# Mutating a nanobody against an HPF/RaiA family protein

Our target was an HPF/RaiA family ribosome-associated protein from Aromatoleum.

Target sequence: MEVLVEAPRRTASRLSKAIHARLRFALRRLGWLVPRAVVRLSEVERDAGDAGKRCEVRLNVVGTGDVVVAATSRDWLQSIDDALRSAARRLERKYRRVYAG

Starting nanobody, numbered sequentially along the chain: EVQLVESGGGLVQAGGSLRLSCVASGITIEYSANAWYRQPPGNERDWVATIRGSIRAYADSVKGRFTVSRDNAKNTLYLQMNSLEPEDTATYYCWDNDADIWGQGTLVTVSS

This is the structural model for those sequences.
Amino acid sequence: MEVLVEAPRRTASRLSKAIHARLRFALRRLGWLVPRAVVRLSEVERDAGDAGKRCEVRLNVVGTGDVVVAATSRDWLQSIDDALRSAARRLERKYRRVYAG
Amino acid sequence: EVQLVESGGGLVQAGGSLRLSCVASGITIEYSANAWYRQPPGNERDWVATIRGSIRAYADSVKGRFTVSRDNAKNTLYLQMNSLEPEDTATYYCWDNDADIWGQGTLVTVSS
């Protein structure tokens, strides 16, 4: 699995190692279905005007369409973990529907 | 030692065919996931095909032209490449998921 992190340079430098480790762990069972993953970090305005830290995860899944999820939190690691958890759940459902059945 | 060794690359004219082989030693590939990747000159490595059990999946660019298979008795992964195009020119690598290892690559050149 090739992993691409897209983020502002200072943020990417600080978090890249943690993102790689957390992504590989989250996908440890089904990562063989995912030749490429893109993790995009961005700052966004939340509903109350507060700054939010958004993590988007795109998984290229062999033989089928992509899994695309996002999460926003005040904390980068929280938004990353939330997005990865959602991505892993969607990948598992896709595997059961398309391949395990 | 765990090792993957690719072979079968070479020069072929457009429309031609090649079969690539990847012999595994030090591991048994039968219950693993295996894949073929390729790296065109001056470009990033791209996914080509994956096999695990009865599952076979292909990149859109090679569907209908390439076939991945395994011979478990020979511990060997294959890529049958038909209707080759110049855009298929690349170094082809095999990969094993359980050991997380790559072969050294075999060069395929497709001429017009």

All the structures and binding effects here were computed, and it would take experiments to confirm them.

## Trial 1: R52W+I55V

We began in the binder's CDR2, where Arg52 lay against the target's Trp32 and Ile55 against its Tyr99. Following R52W+I55V, predicted affinity turned out far lower. The model no longer placed the binder reliably, and with two mutations together, we could not yet say which mattered.

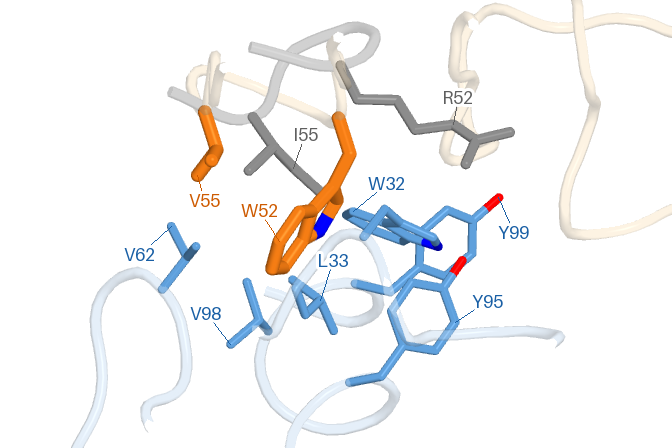
R52W+I55V near target Trp32, Leu33, Val62 and Tyr99, with old side chains in gray, new ones in orange and target residues in blue. Only one of the repeated predictions is pictured each time, with dashes for its possible hydrogen bonds; some don't hold up in repeat predictions, and the text doesn't count them.

## Trial 2: R52V

Next, binder Arg52 alone changed, trading its long side chain beside target Trp32 for a short, branched one. Swapping in valine was predicted to leave a much weaker binder, with no dependable binding geometry. Arginine can lay its chain and flat, charged tip along an aromatic ring, and valine presumably could not stand in for that.

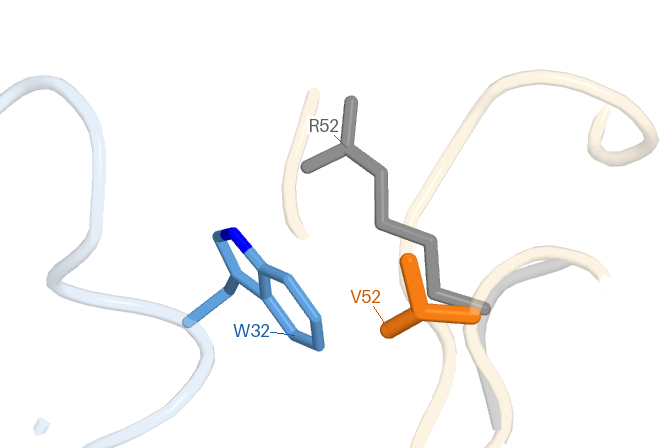
R52V laid onto the earlier design's pose, beside target Trp32.

## Trial 3: R52W

What about a large ring in place of Arg52, facing that same target Trp32? The R52W variant, set against the starting design, was a far weaker binder in the prediction, and again its placement was uncertain. So R52W was damaging even without I55V. With both a small and a large hydrophobic residue faring badly, the site probably depended on arginine's flexible reach or its charge.

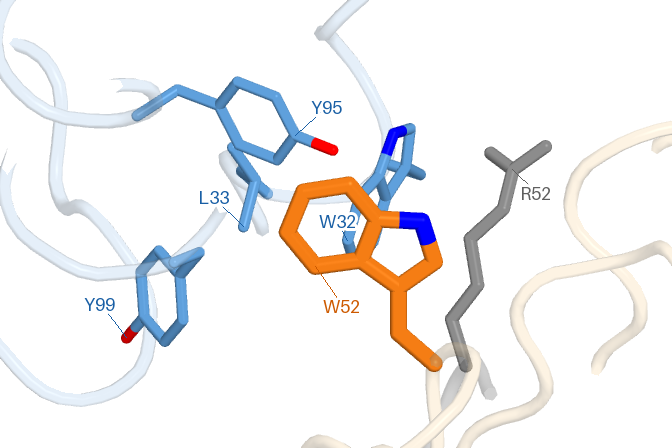
R52W laid onto the earlier design's pose, among target Trp32, Leu33, Tyr95 and Tyr99.

## Trial 4: N97F

Now to CDR3, where the binder's small, polar Asn97 also touched target Trp32. Computed affinity following N97F came out higher, and we carried the mutation forward.

The phenyl ring kept the Trp32 contact and reached the target's Arg28 and Gly31 too. Glycine has no side chain, so it likely left room for a flat ring to settle against the helix. Elsewhere, binder Tyr37 gained hydrogen bonds to the backbone of target Met1 and Pro35. The binder's Trp95 moved its contact from Trp32 to Met1, and its Thr50 eased away from Trp32.

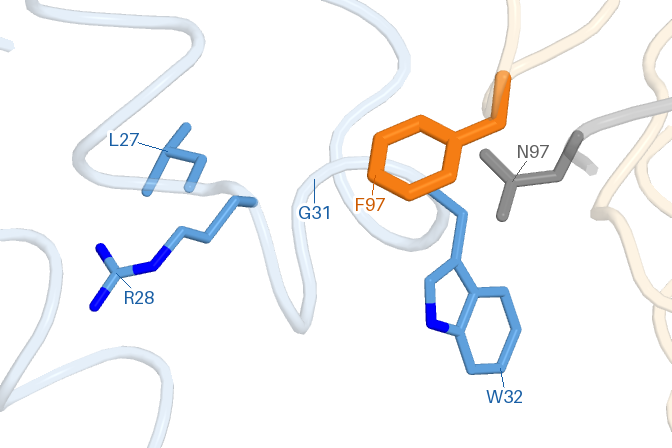
N97F beside target Leu27, Arg28, Gly31 and Trp32.

## Trial 5: F97Y

This trial added a hydroxyl to binder Phe97, the ring resting on target Arg28, Gly31 and Trp32. Putting in tyrosine left a far weaker predicted binder than the best design so far.

Tyr97 did form hydrogen bonds, to the target backbone at Leu27, Arg28 and Gly31. But look at the binder's other residues: Tyr37 lost its bond to Pro35, Trp95 left Met1, Asp100 stopped packing against Arg24, and Glu44 came close to the target's similarly charged Glu2. Accommodating the hydroxyl may have shifted the whole binder.

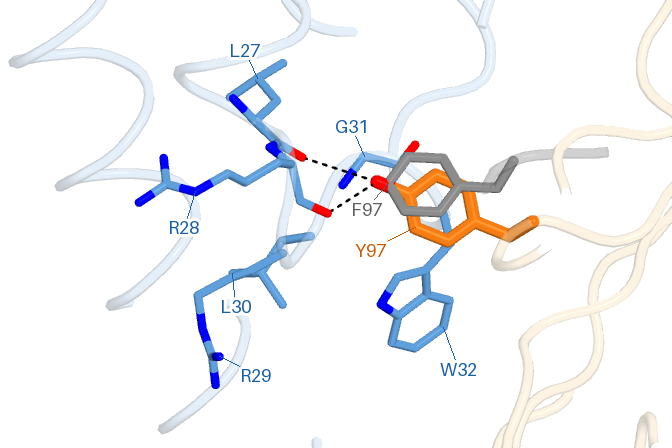
F97Y along the target stretch from Leu27 to Trp32.

## Trial 6: A99D+D100Q

Further along CDR3, binder Ala99 had no lasting contact with the target, while Asp100 leaned on target Arg24 and formed a salt bridge with it. The A99D+D100Q variant was predicted to bind more weakly than the best design so far.

Gln100 still touched Arg24, but a neutral amide cannot make a salt bridge, and Asp99 found no steady partner. Binder Tyr37 also lost its bond to target Met1. The missing charge pair was a plausible cause, though neither mutation was tried alone.

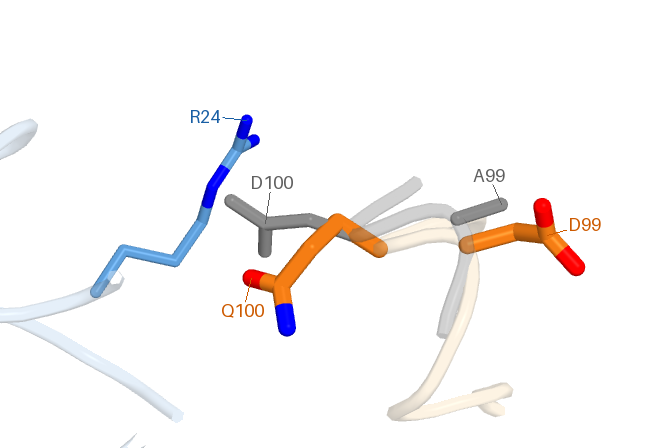
A99D+D100Q near target Arg24.

## Trial 7: T50W

Back in CDR2, binder Thr50 only grazed target Trp32. With T50W, modelled affinity fell sharply, and no trustworthy complex emerged. We had no new contacts to read, but the gap beside Thr50 may simply have been too small for an indole ring.

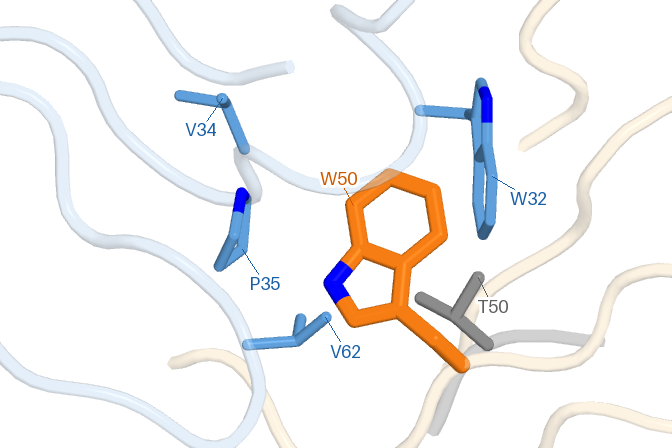
T50W among target Trp32, Val34, Pro35 and Val62.

## Trial 8: I55V+D100R

Here two loops changed together. Binder Ile55 sat against target Trp32 and Tyr99, and Asp100 was paired with target Arg24. Swapping in valine and arginine gave a much weaker predicted binder, whose position the model could not settle.

Putting a positive charge opposite Arg24 would be expected to turn attraction into repulsion. Shortening Ile55 could also have cost some packing, and this trial could not separate the two.

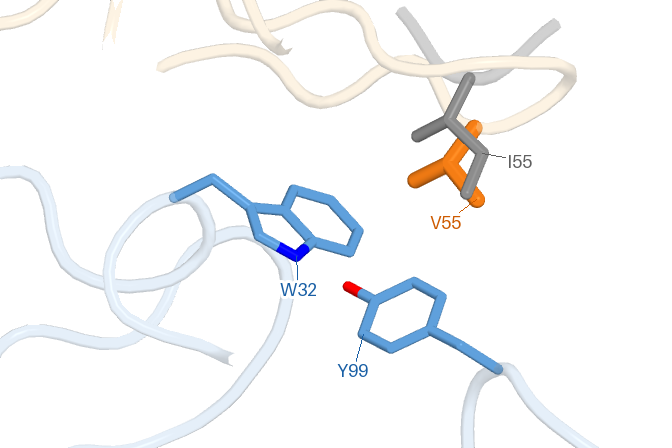
I55V beside target Trp32 and Tyr99.

## Trial 9: A57F

Binder Ala57, in CDR2, offered just a methyl group to target Val62. The A57F variant, set against the best design so far, was a stronger binder in the calculation, so Phe57 joined Phe97.

The new ring spanned the target's Leu33, Val62 and Tyr99, although binder Ile55 gave up its own contact with Tyr99. The likely explanation was that alanine had left a hydrophobic patch underfilled.

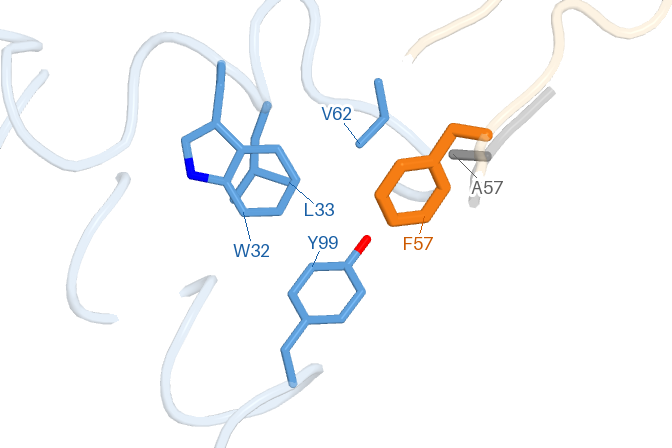
A57F among target Trp32, Leu33, Val62 and Tyr99.

## Trial 10: R52M+F57Y

This trial changed binder Arg52, on target Trp32, along with Phe57, on target Leu33, Val62 and Tyr99. Predicted affinity following R52M+F57Y was far lower, and the binder had no convincing placement.

Methionine is long and flexible but lacks arginine's flat, charged tip, so the result fitted the earlier losses at position 52. Still, a tyrosine hydroxyl in a greasy patch might have contributed as well.

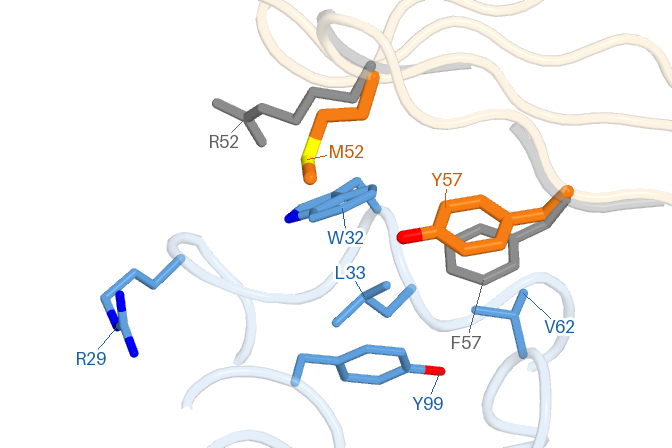
R52M+F57Y laid onto the earlier design's pose, near target Trp32, Leu33, Val62 and Tyr99.

## Trial 11: T50I+F57V

Now one binder side chain grew while another shrank: Thr50, just brushing target Trp32, and Phe57, covering Leu33, Val62 and Tyr99. Bringing in T50I+F57V was predicted to leave a much weaker binder.

Ile50 reached target Trp32 and Val62, while Val57 kept Val62 and Tyr99 but lost Leu33. Binder Trp95 went from Met1 back to Trp32, and Tyr37 lost its bond to Pro35. Crowding at 50, thinner coverage at 57, or both could have unsettled the fit.

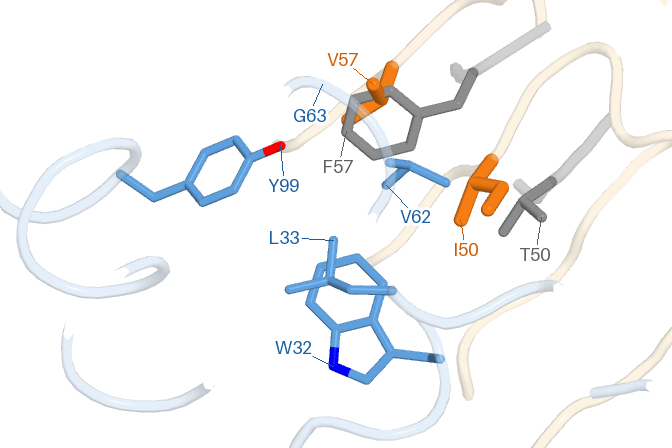
T50I+F57V among target Trp32, Leu33, Val62 and Tyr99.

## Trial 12: F97Y

F97Y came up again, this time with Phe57 in place and binder Phe97 still on target Arg28, Gly31 and Trp32. Against the best design so far, the variant was a weaker predicted binder, though the drop was smaller than before.

Tyr97 hydrogen-bonded to the target backbone at Leu27 and Arg28, and its own backbone bonded to target Arg24. It no longer packed on Arg28, but nothing was lost elsewhere, so the contacts did not fully explain the result. Perhaps the bonds did not repay the cost of stripping water from the hydroxyl.

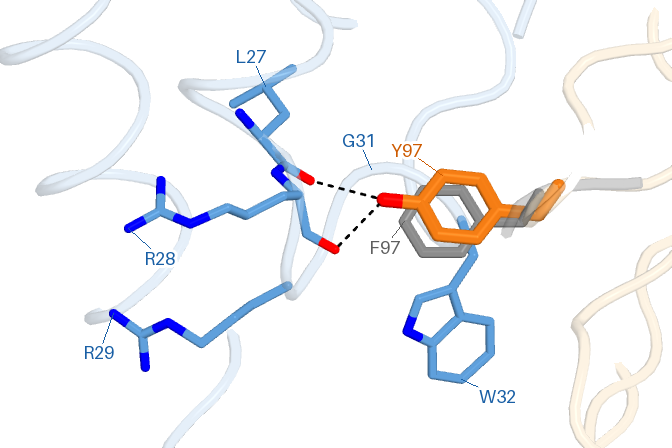
F97Y near target Leu27, Arg28, Gly31 and Trp32.

## Trial 13: W95Y+F97W

Two CDR3 rings changed at once: binder Trp95, which touched target Met1, and Phe97, on Arg28, Gly31 and Trp32. Computed affinity following W95Y+F97W turned out higher, and both mutations were kept.

Tyr95 stayed against Met1 and added hydrogen bonds to that residue's backbone and to target Arg24. Trp97 retained phenylalanine's contacts, extended to Met1 and Arg24, and bonded to Arg24 through its backbone. Binder Asp100 also gained a hydrogen bond to target His20. A smaller ring at 95 may have made room for a broader one at 97, but the credit belonged to the pair.

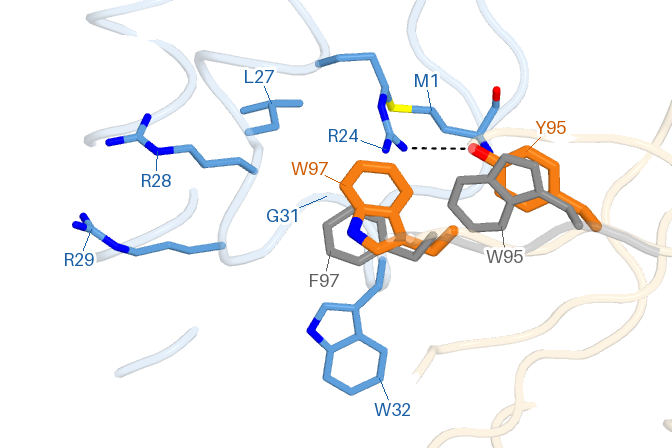
W95Y+F97W near target Met1, Arg24, Arg28, Gly31 and Trp32.

## Trial 14: F57L

Did position 57 need a ring? By now binder Phe57 touched target Trp32, Leu33 and Val62. Swapping in leucine left about an equally good binder in the prediction, and the best design so far kept its phenylalanine.

Leu57 contacted only Val62, so the contacts alone did not account for the tie. A sizeable hydrophobic side chain may have mattered more here than an aromatic one.

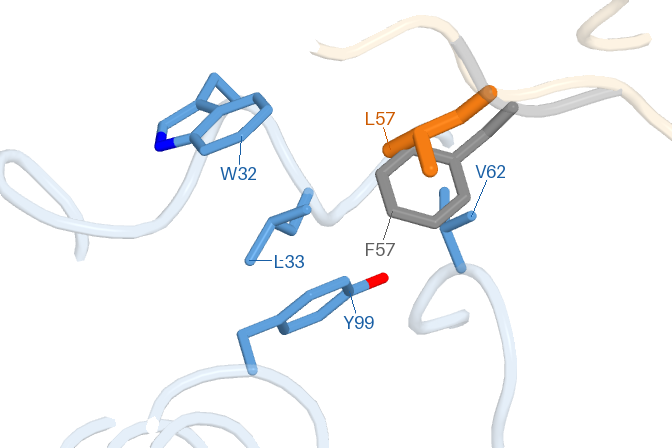
F57L among target Trp32, Leu33, Val62 and Tyr99.

## Trial 15: T50I+D100I

This trial put isoleucine at binder Thr50, on the fringe of target Trp32, and at Asp100, which engaged target His20 and Arg24. The T50I+D100I variant was predicted to bind less tightly than the best design so far.

Ile50 packed against Trp32 and Pro35, while binder Phe57 lost Trp32. Ile100 still touched Arg24, but the salt bridge and the His20 bond were gone, as was binder Tyr95's bond to Arg24. That broken polar network probably hurt, though Ile50 may have shared the blame.

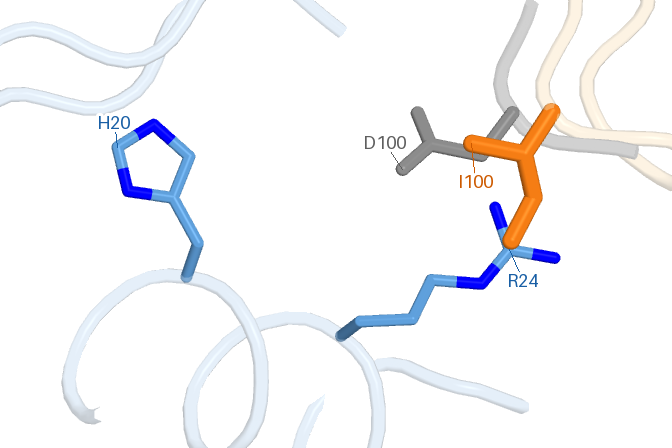
D100I beside target His20 and Arg24.

## Trial 16: A33F

Over in CDR1, binder Ala33 sat against target Trp32. Modelled affinity following A33F came out lower.

Phe33 touched Trp32 too, but binder Trp97 lost its packing on both Arg28 and Trp32, and the backbone of binder Arg45 lost a hydrogen bond to target Arg36. The added ring seemed to compete for space that was already well used.

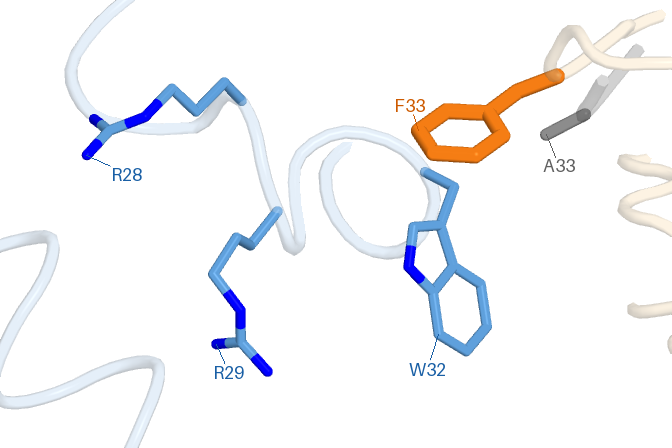
A33F near target Arg28, Arg29 and Trp32.

## Trial 17: A33V+D100F

Here binder Ala33, on target Trp32, grew more modestly, while Asp100, bonded to target His20 and Arg24, became aromatic. Swapping in A33V+D100F left a far weaker predicted binder.

Val33 kept Trp32, and Phe100 lay against Arg24 without aspartate's polar bonds. Binder Tyr95 and Trp97 both lost their hydrogen bonds to Arg24, and Phe57 lost target Leu33. This suggested again that Asp100 helped organize its neighbors, although extra bulk at 33 could also have contributed.

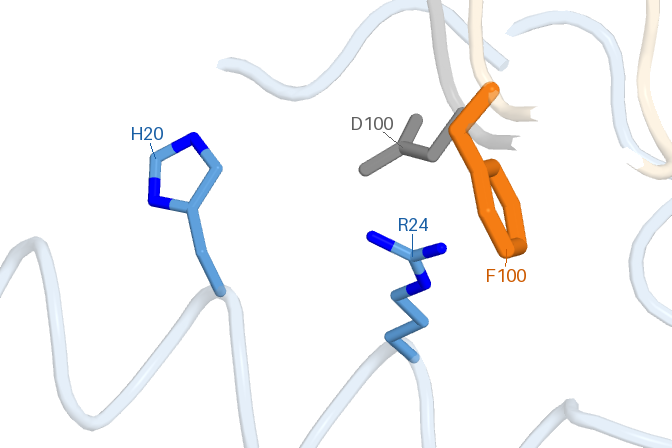
D100F beside target His20 and Arg24.

## The design with A57F+W95Y+N97W

The best design overall came from trial 13 and differed from the start by A57F+W95Y+N97W. It was predicted to bind far better than the starting nanobody, with a confidently modelled interface.

Final sequence: EVQLVESGGGLVQAGGSLRLSCVASGITIEYSANAWYRQPPGNERDWVATIRGSIRFYADSVKGRFTVSRDNAKNTLYLQMNSLEPEDTATYYCYDWDADIWGQGTLVTVSS

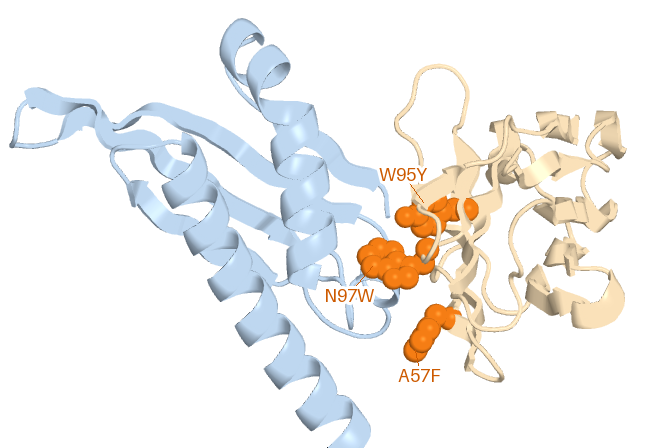
The whole final complex, with the target in pale blue, the binder in pale orange and the side chains that differ from the start as orange spheres.

So what did this target want? The predictions favored a binder gathered around target Trp32, with Ala33 staying small, Arg52 retained, and a broad ring at 97 lying across the helix at Arg28 and Gly31. Phenylalanine served there, and tryptophan paired with Tyr95 did better still. At binder position 57, they favored a sizeable hydrophobic residue, phenylalanine or leucine, against target Val62.

Around target His20 and Arg24, the predictions favored polar partners, namely Tyr95 and a negatively charged Asp100. Every variant lacking that aspartate fared worse, though each carried a second mutation. The binder's framework, never mutated, supplied the rest: Tyr37 and Trp47 on target Pro35, Trp102 on Met1 and Glu2, and salt bridges from Arg45 to Glu2 and from Glu44 and Asp46 to Arg36.

As for what to avoid, the predictions argued against hydrophobic replacements for Arg52, large rings at 33 or 50, and tyrosine at 97, whose extra hydrogen bonds came with weaker predicted binding both times.